# A minibinder on the tryptophan face of UmuD

A tryptophan near the C-terminus of UmuD marked the site studied here, lying in a β-strand with phenylalanines, a valine and an arginine nearby. The target was protein UmuD from Pseudomonadota, and the binder was a helical miniprotein of 75 residues. Every structure and every change in binding described here was computed from predicted interfaces, not measured.

Target sequence: MGMARLSSVYAVEPRTAARVPFALTPVPAGFPSPAEEYLDRPLDFNELLILHPAATFAVRVAGDSMIGAGIYPGDIAVVDRALTATDGAIILAIVDGEFTIKRYRIKDGAAWLQPENENYKRIPLTEDCEFQVWGVIKNSIRMFA

Starting binder: QKKKILNQKEALKLLGLPEDADVDELLKVGKEKLTEEEFEKAVKRAKKLFPEGEKLPGQIIAFFPLDYVVEKAQQ

The predicted pose of the binder on its target:
Amino acid sequence: MGMARLSSVYAVEPRTAARVPFALTPVPAGFPSPAEEYLDRPLDFNELLILHPAATFAVRVAGDSMIGAGIYPGDIAVVDRALTATDGAIILAIVDGEFTIKRYRIKDGAAWLQPENENYKRIPLTEDCEFQVWGVIKNSIRMFA
Amino acid sequence: QKKKILNQKEALKLLGLPEDADVDELLKVGKEKLTEEEFEKAVKRAKKLFPEGEKLPGQIIAFFPLDYVVEKAQQ
């Protein structure tokens, strides 16, 4: 009942490099330091977010079952189908015919989907339930404006 | 019958496809490996699962026949 829903889905099509200036660490005051030594290469959001373009898409999160993991309603979750769903991964899955976003847990031969919200119960993954991992979510983009 | 959960890279390798296979390649494999009824069921499932229905990007639709092909190949 308390499954997170999807409100939108987007294909990703990185067409050109989208590089912006990016500084990893401020240069410490009081020491001579070449600015180039502390600057990394420009940040390319496509490279940051889209590791496997043919296997990556995005969904808009609808629901609050993952707020404890920092995924809020209205966020854009980046889903990568080329990643392996291991214990602790946040995944997009189909469970009994419906999409859900949950943390995948595997322990002592048991598997379940863990909401990151106290108001929701975990979902055991038994042999009787329809369960399909659809992709791993590595990023959630929160839109404040 | 325990099935290994494959990510898409592993699934495409199982099927002899490059890991960056595009929408046309995914749809082609689906049409080659599935009956027309199976293919249509997979596409219809995509349209029922996503709120956009008929407006789904082709890339998203193509994942459904692909996943069904992989499921059958692991039997």

In the starting model, the binder's F50, I60, F63 and F64 gathered around the target's W134, some also reaching its V9, F57 or F99. The binder's N7 and Q8 met the target loop running from R81 to T84, while its R45 and D67 formed salt bridges with the target's E130 and R81, respectively. Each round was compared with the baseline, the best design up to that point.

## The binder's loops

Round 1 combined N to M at position 7 with D to E at position 20, and the modelled interaction got much weaker. The binder's N7 had hydrogen-bonded to the target's T84 and A82 backbone, whereas D20 only grazed the target's A54. Methionine lacks asparagine's amide, a plausible cause, but the variant could not be placed reliably and the mutations were not separated.

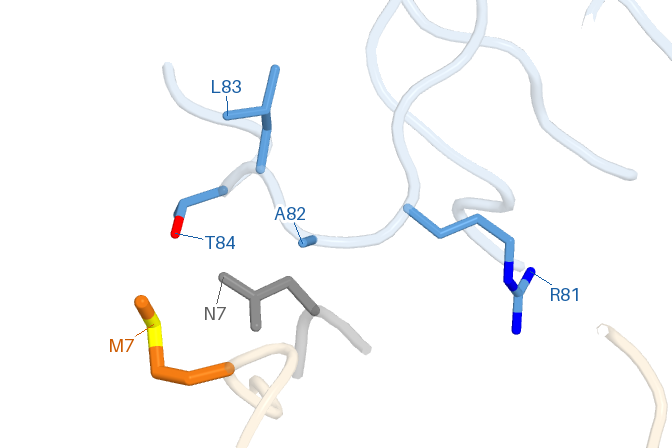
N to M at position 7 near the target's R81 to T84, overlaid on the earlier pose, with the old side chain gray, the new one orange and target residues blue. Here and below, any dashes link polar atoms that lie close in one sampled model; only those that persist from model to model count as bonds in the text.

In round 2, K to P at position 55 and I to L at position 60 were predicted to diminish binding sharply. The binder's K55 had no lasting contact, while I60 rested against the target's V9, F57 and W134. Leucine branches differently and might fit there less well, but with no dependable model of the complex, either mutation could have been responsible.

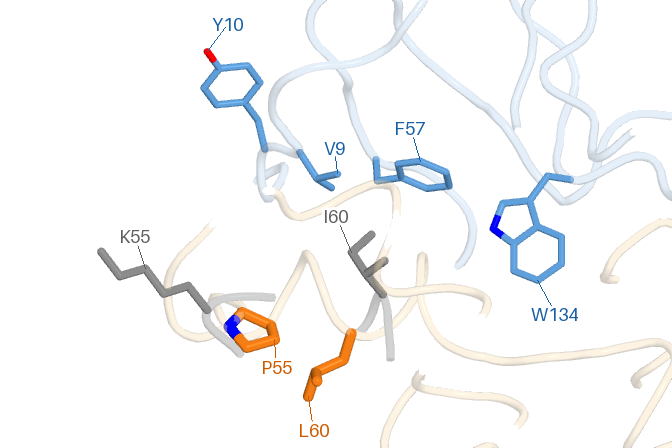
I to L at position 60 and K to P at position 55, with the target's V9, Y10, F57 and W134.

Round 3 tested K to P at position 55 alone, and predicted binding again fell steeply, leaving the binder's placement uncertain. Lost lysine contacts could not explain this; proline may instead have restricted the loop leading into helix 4. Since it sufficed by itself, round 2 said little about leucine.

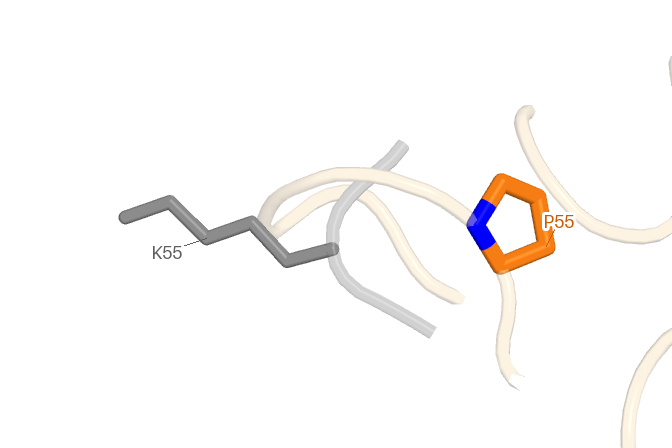
K to P at position 55, overlaid on the earlier pose, with no target residue close enough to draw.

D to L at position 20 and E to L at position 52, in round 4, made the modelled interaction far weaker. The binder's E52 had lain against the target's S8 and hydrogen-bonded to the V9 backbone, which a leucine side chain cannot do. No clear pose emerged, and the mutation at the peripheral position 20 may also have contributed.

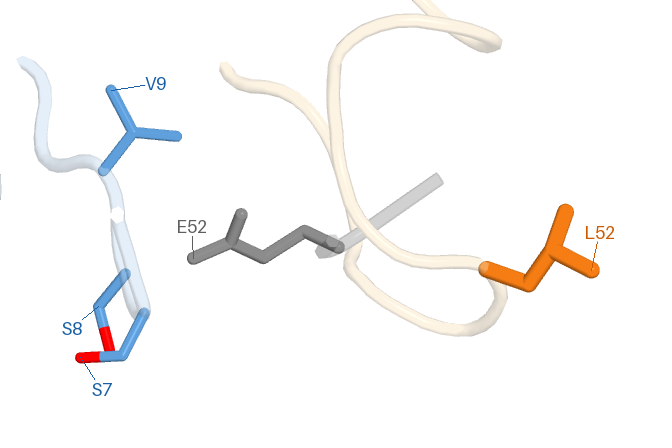
E to L at position 52, overlaid on the earlier pose, beside the target's S7, S8 and V9.

## Around the target's R81 loop and N-terminal strand

Round 5 paired Q to G at position 8 with Q to K at position 59, for a large predicted loss of binding. The binder's Q8 had touched the target's A55 and held R81 through side-chain and backbone hydrogen bonds; Q59 had bonded to the target's A54 backbone. Glycine removes a side chain and tends to loosen a helix, while lysine replaces a neutral amide with a charge. The binder's position became too uncertain to say which mattered.

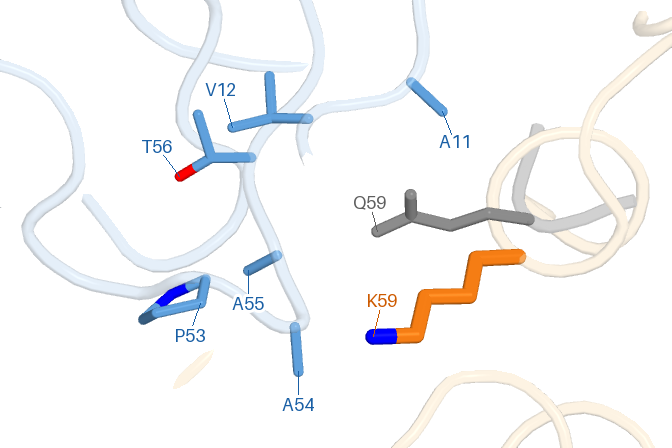
Q to K at position 59, with the target's A11, V12 and P53 to T56.

With N to T at position 7 in round 6, the modelled interaction weakened greatly and no trustworthy pose remained. This single mutation showed that a small polar residue was not enough. The binder's asparagine probably had the reach and geometry to bond with both the target's A82 backbone and T84, which a β-branched hydroxyl side chain could not reproduce.

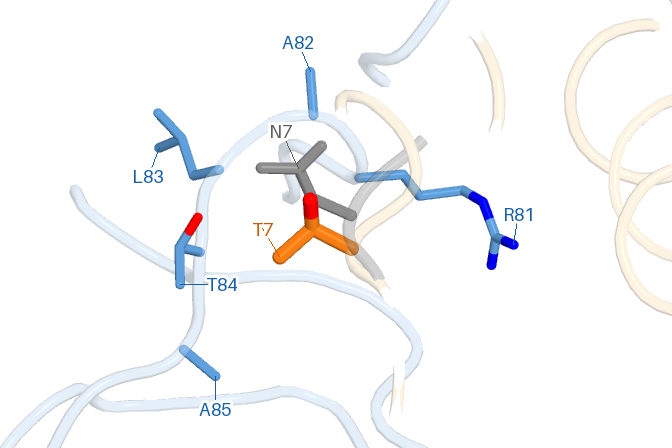
N to T at position 7, beside the target's R81 to A85.

Round 7 introduced A to Y at position 21 and P to M at position 51, which were predicted to diminish binding greatly. The binder's A21 had only brushed the target's A54, and P51 had sat against the target's S7. Added bulk or a more flexible loop could each have hurt, but the complex was too poorly defined to tell.

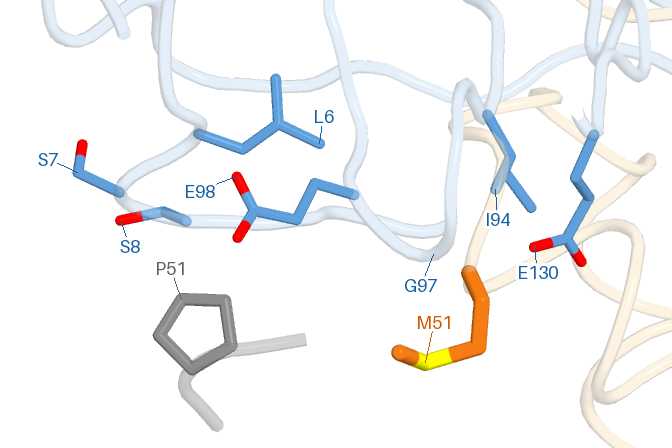
P to M at position 51, overlaid on the earlier pose, near the target's L6 to S8, I94, G97 and E98.

In round 8, Q to E at position 8 and E to K at position 52 left the modelled interaction much weaker. A glutamate beside the target's R81 might seem attractive, but it lacks glutamine's hydrogen-bond donor. Lysine, in turn, could not accept a hydrogen bond from the target's V9 backbone as the binder's E52 might have. Both explanations stayed tentative without a settled pose.

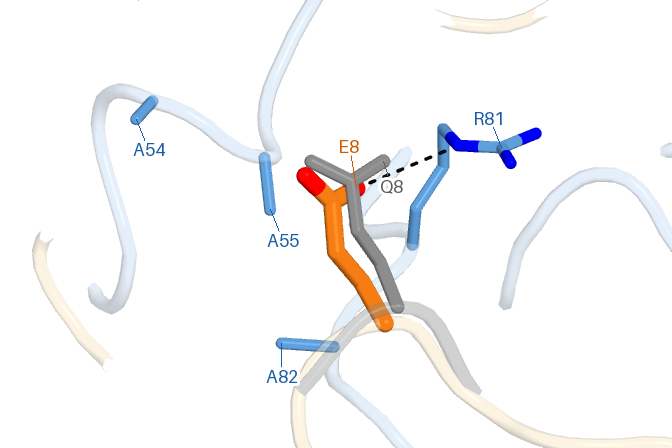
Q to E at position 8, with the target's A54, A55, R81 and A82.

Round 9, N to S at position 7 with F to D at position 50, brought a steep drop in predicted binding and no reliable placement. Serine is shorter than the asparagine that had reached the target's A82 and T84. Aspartate put a charge where the binder's F50 had nestled among the target's V9, F99 and W134. Either could plausibly have been enough.

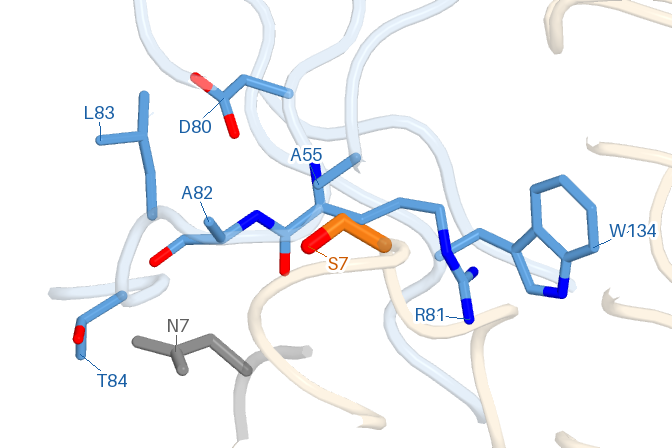
N to S at position 7, overlaid on the earlier pose, with the target's A55, D80 to T84 and W134.

A to K at position 11, in round 10, was predicted to boost binding and was carried into the baseline. The binder's alanine had made no regular contact, and the new lysine in helix 1 lay near the target's R81, a pairing of like charges that did not explain the gain. Elsewhere, the binder's K9 acquired contact and a hydrogen bond with the target's H52, and its E54 settled against the target's S8. The benefit may therefore have been indirect.

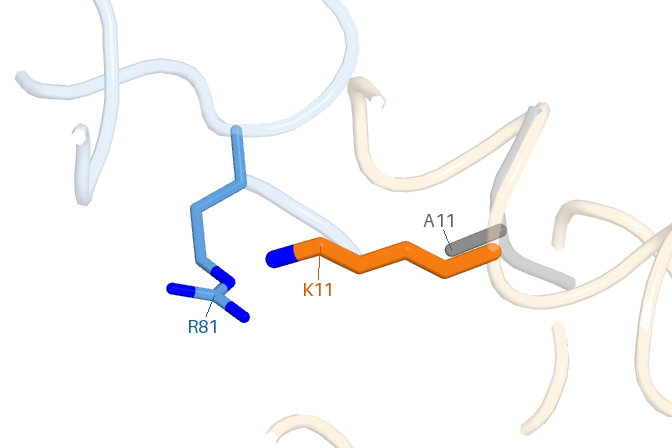
A to K at position 11, near the target's R81.

## The E130 edge and the loop before helix 4

Round 11 changed R to V at position 45, and the modelled interaction got far weaker. In the baseline, this helix 3 arginine formed a salt bridge with the target's E130 and a hydrogen bond with Q132; valine made no persistent contact. The binder's D67 also lost its bond to Q132, and its E54 left the target's S8. A long, positive side chain seemed to secure this edge.

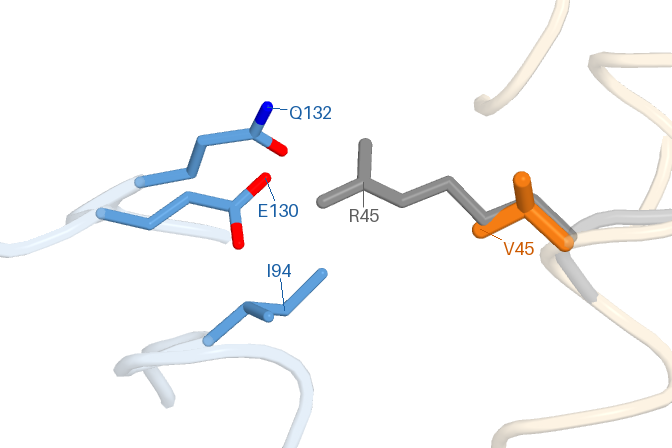
R to V at position 45, with the target's I94, E130 and Q132.

In round 12, E to I at position 54 was predicted to diminish binding severely. The binder's E54 had lain along the target's S8 and hydrogen-bonded to the V9 backbone. Isoleucine offers no polar group for an exposed strand edge, which may be why the variant found no convincing pose.

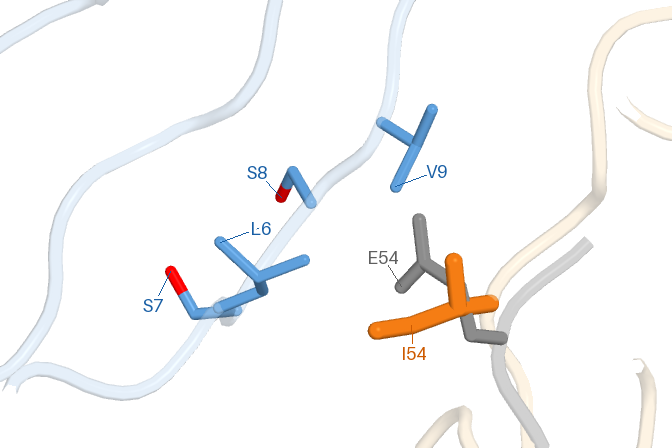
E to I at position 54, beside the target's L6 to V9.

## Helix 4 and the surrounding polar contacts

Round 13 joined R to T at position 45 with F to Y at position 63, and predicted binding became much weaker. Threonine, like valine, lost the links to the target's E130 and Q132. The tyrosine kept phenylalanine's contacts with the target's F57, R81 and W134 and added a hydrogen bond to the A54 backbone, as did the binder's Q8. Given round 11, the missing arginine was the likelier cause.

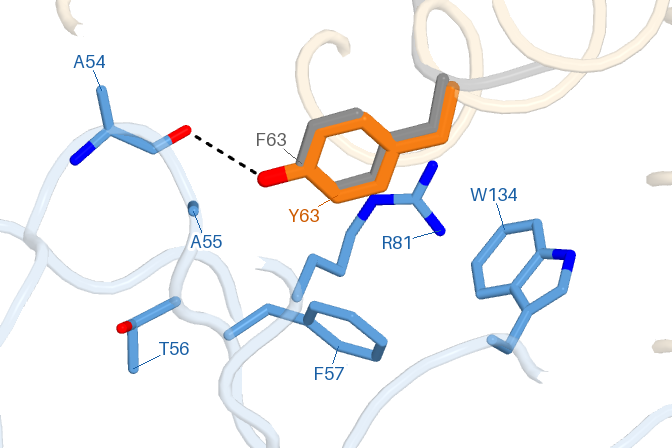
F to Y at position 63, among the target's A54 to F57, R81 and W134.

Q to L at position 8 and Q to A at position 59 greatly weakened the modelled interaction in round 14. Leucine preserved the contacts with the target's A55 and R81, including the backbone pairing, but lost the side-chain hydrogen bond to R81. Alanine touched the target's F57 but gave up the bonds that the baseline's Q59 made to the backbone of the target's P53, A54 and T56. Nonpolar contact apparently did not compensate, though neither mutation was isolated.

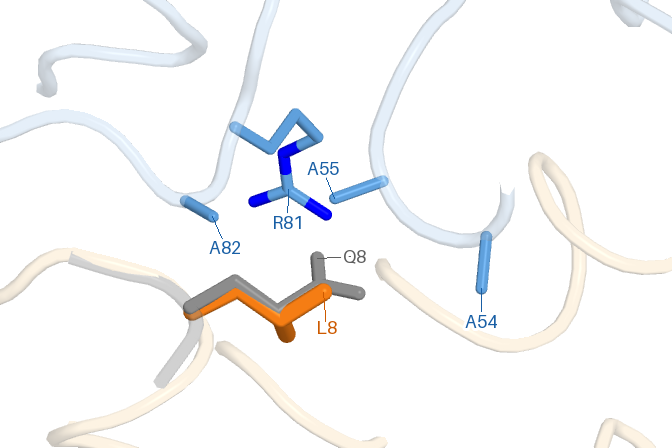
Q to L at position 8, with the target's A54, A55, R81 and A82.

Round 15 made Q to P at position 8 and I to K at position 60, with a large predicted loss of binding. Proline lacks both glutamine's amide and a backbone NH, threatening the bonds to the target's R81. Lysine brought a charge to the target's nonpolar V9, F57 and W134. The complex could not be modelled with confidence, so their effects stayed entangled.

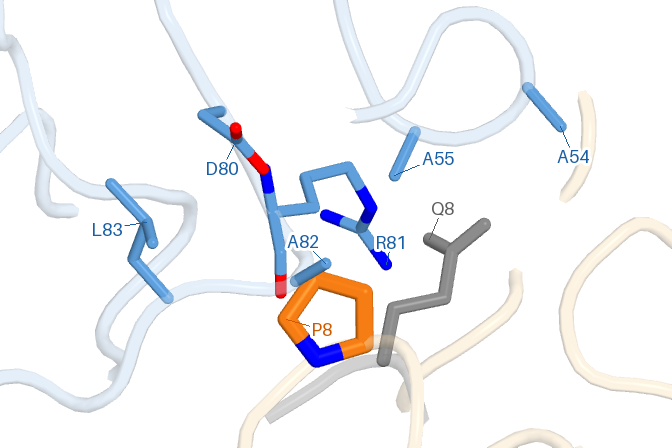
Q to P at position 8, overlaid on the earlier pose, near the target's A54, A55 and D80 to L83.

In round 16, E to K at position 19 and E to D at position 54 made the modelled interaction far weaker. The binder's E19 had only skimmed the target's A54, and neither new residue held a contact. The binder shifted, its K9 leaving the target's H52 and A82. Aspartate kept glutamate's charge but may have been too short to reach the target's V9 backbone; the charge reversal at 19 could also have mattered.

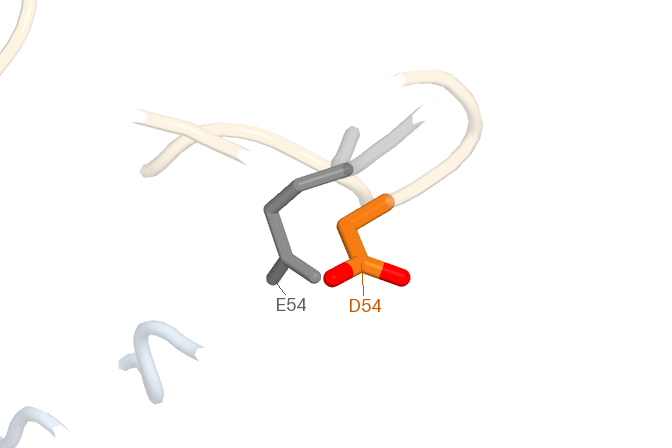
E to D at position 54, with the old binder overlaid on the new pose and no target residue close enough to draw.

I to V at position 60 and F to Y at position 63, in round 17, were predicted to boost binding, and both entered the baseline. Valine retained isoleucine's contacts with the target's V9, F57 and W134. Tyrosine kept the aromatic contacts, touched the target's A55 and again hydrogen-bonded to the A54 backbone, as did the binder's Q8. With the binder's R45 present, those bonds may have paid off, though valine's share was unknown.

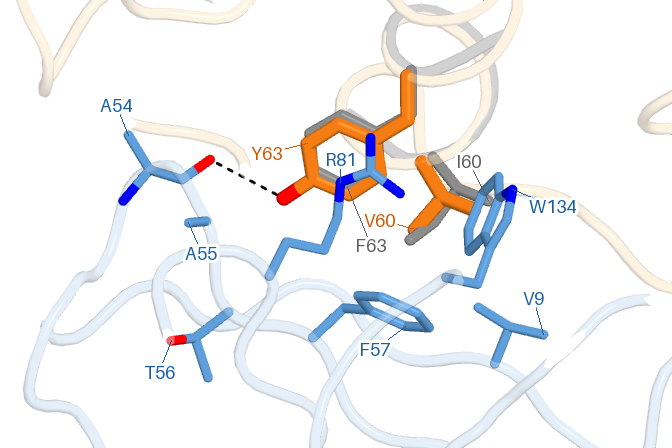
F to Y at position 63 and I to V at position 60, with the target's V9, A54 to F57, R81 and W134.

Round 18 combined E to N at position 54 with D to Q at position 67, and the modelled interaction became much weaker. Asparagine lost the bond to the target's V9 backbone, only grazing S7 and S8. Glutamine merely leaned on the target's Q132, whereas the binder's D67 had formed a salt bridge with R81 and hydrogen bonds with Q132 and W134. The binder's R45 also let go of Q132. Losing either carboxylate could have been costly.

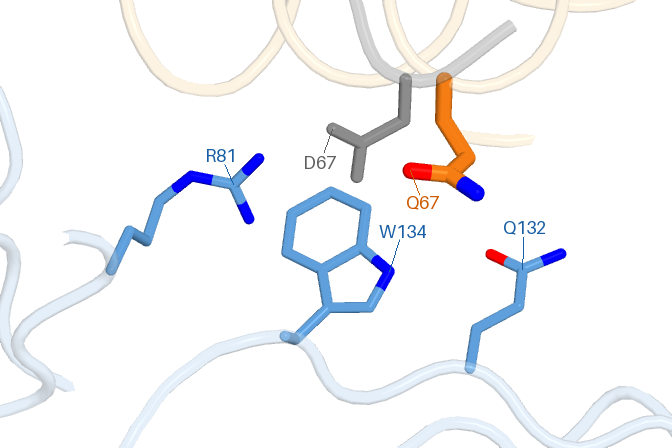
E to N at position 54 was paired with the mutation shown, D to Q at position 67, beside the target's R81, Q132 and W134.

## Helices 1 and 2

In round 19, K to N at position 9 and V to P at position 23 made the modelled interaction stronger, and both were kept. The contacts did not explain this. Asparagine only brushed the target's H52 and A82, giving up lysine's hydrogen bond to H52, and the binder's Q59 lost its bond to the target's A54. Position 23 had no sustained contact before or after, so any effect of proline was presumably on the binder's own helix 2.

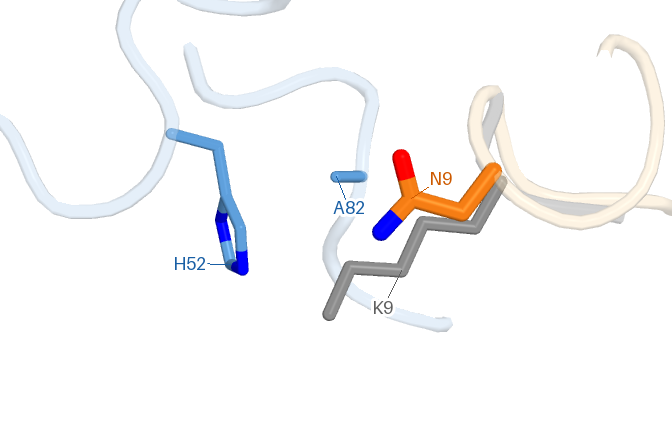
K to N at position 9, near the target's H52 and A82.

## What this face of UmuD wants

Round 19 produced the best design overall, carrying N9, K11, P23, V60 and Y63. Its interface was confidently modelled, and its predicted binding was far stronger than that of the start.

Final binder: QKKKILNQNEKLKLLGLPEDADPDELLKVGKEKLTEEEFEKAVKRAKKLFPEGEKLPGQVIAYFPLDYVVEKAQQ

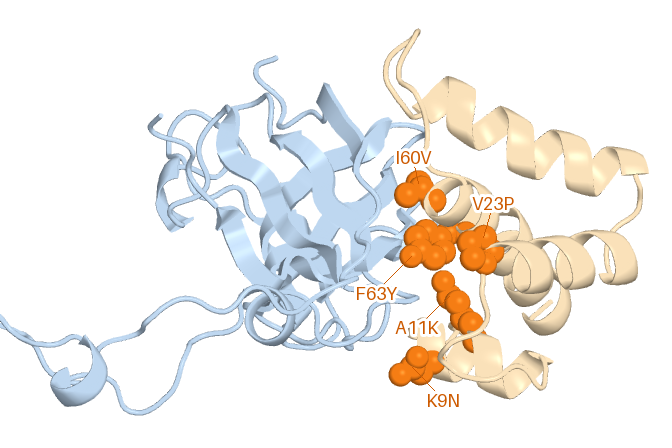
The whole final complex, with the target pale blue, the binder pale orange and side chains that differ from the start as orange spheres.

The predictions favored a nonpolar center over the target's V9, F57, F99 and W134, supplied by the binder's F50, V60, Y63 and F64, with L49 alongside. A β-branched aliphatic residue served at 60, and an aromatic ring at 63 whose hydroxyl could reach the target's A54 backbone.

Around that center, they favored precisely fitted polar side chains. Single mutations gave the clearest support to the binder's asparagine at 7 for the target's A82 and T84, arginine at 45 for E130 and Q132, and glutamate at 54 for the V9 backbone. Paired mutations pointed less firmly to glutamines at 8 and 59 for the target's R81 and its P53 to T56 backbone, and to aspartate at 67 for R81, Q132 and W134. Lysine at 11 was favored too, though no contact of its own accounted for it.

The predictions argued against proline at binder position 55, against shortening the polar anchors or making them hydrophobic, and, more tentatively, against placing a charge at 50 or 60 in the nonpolar center.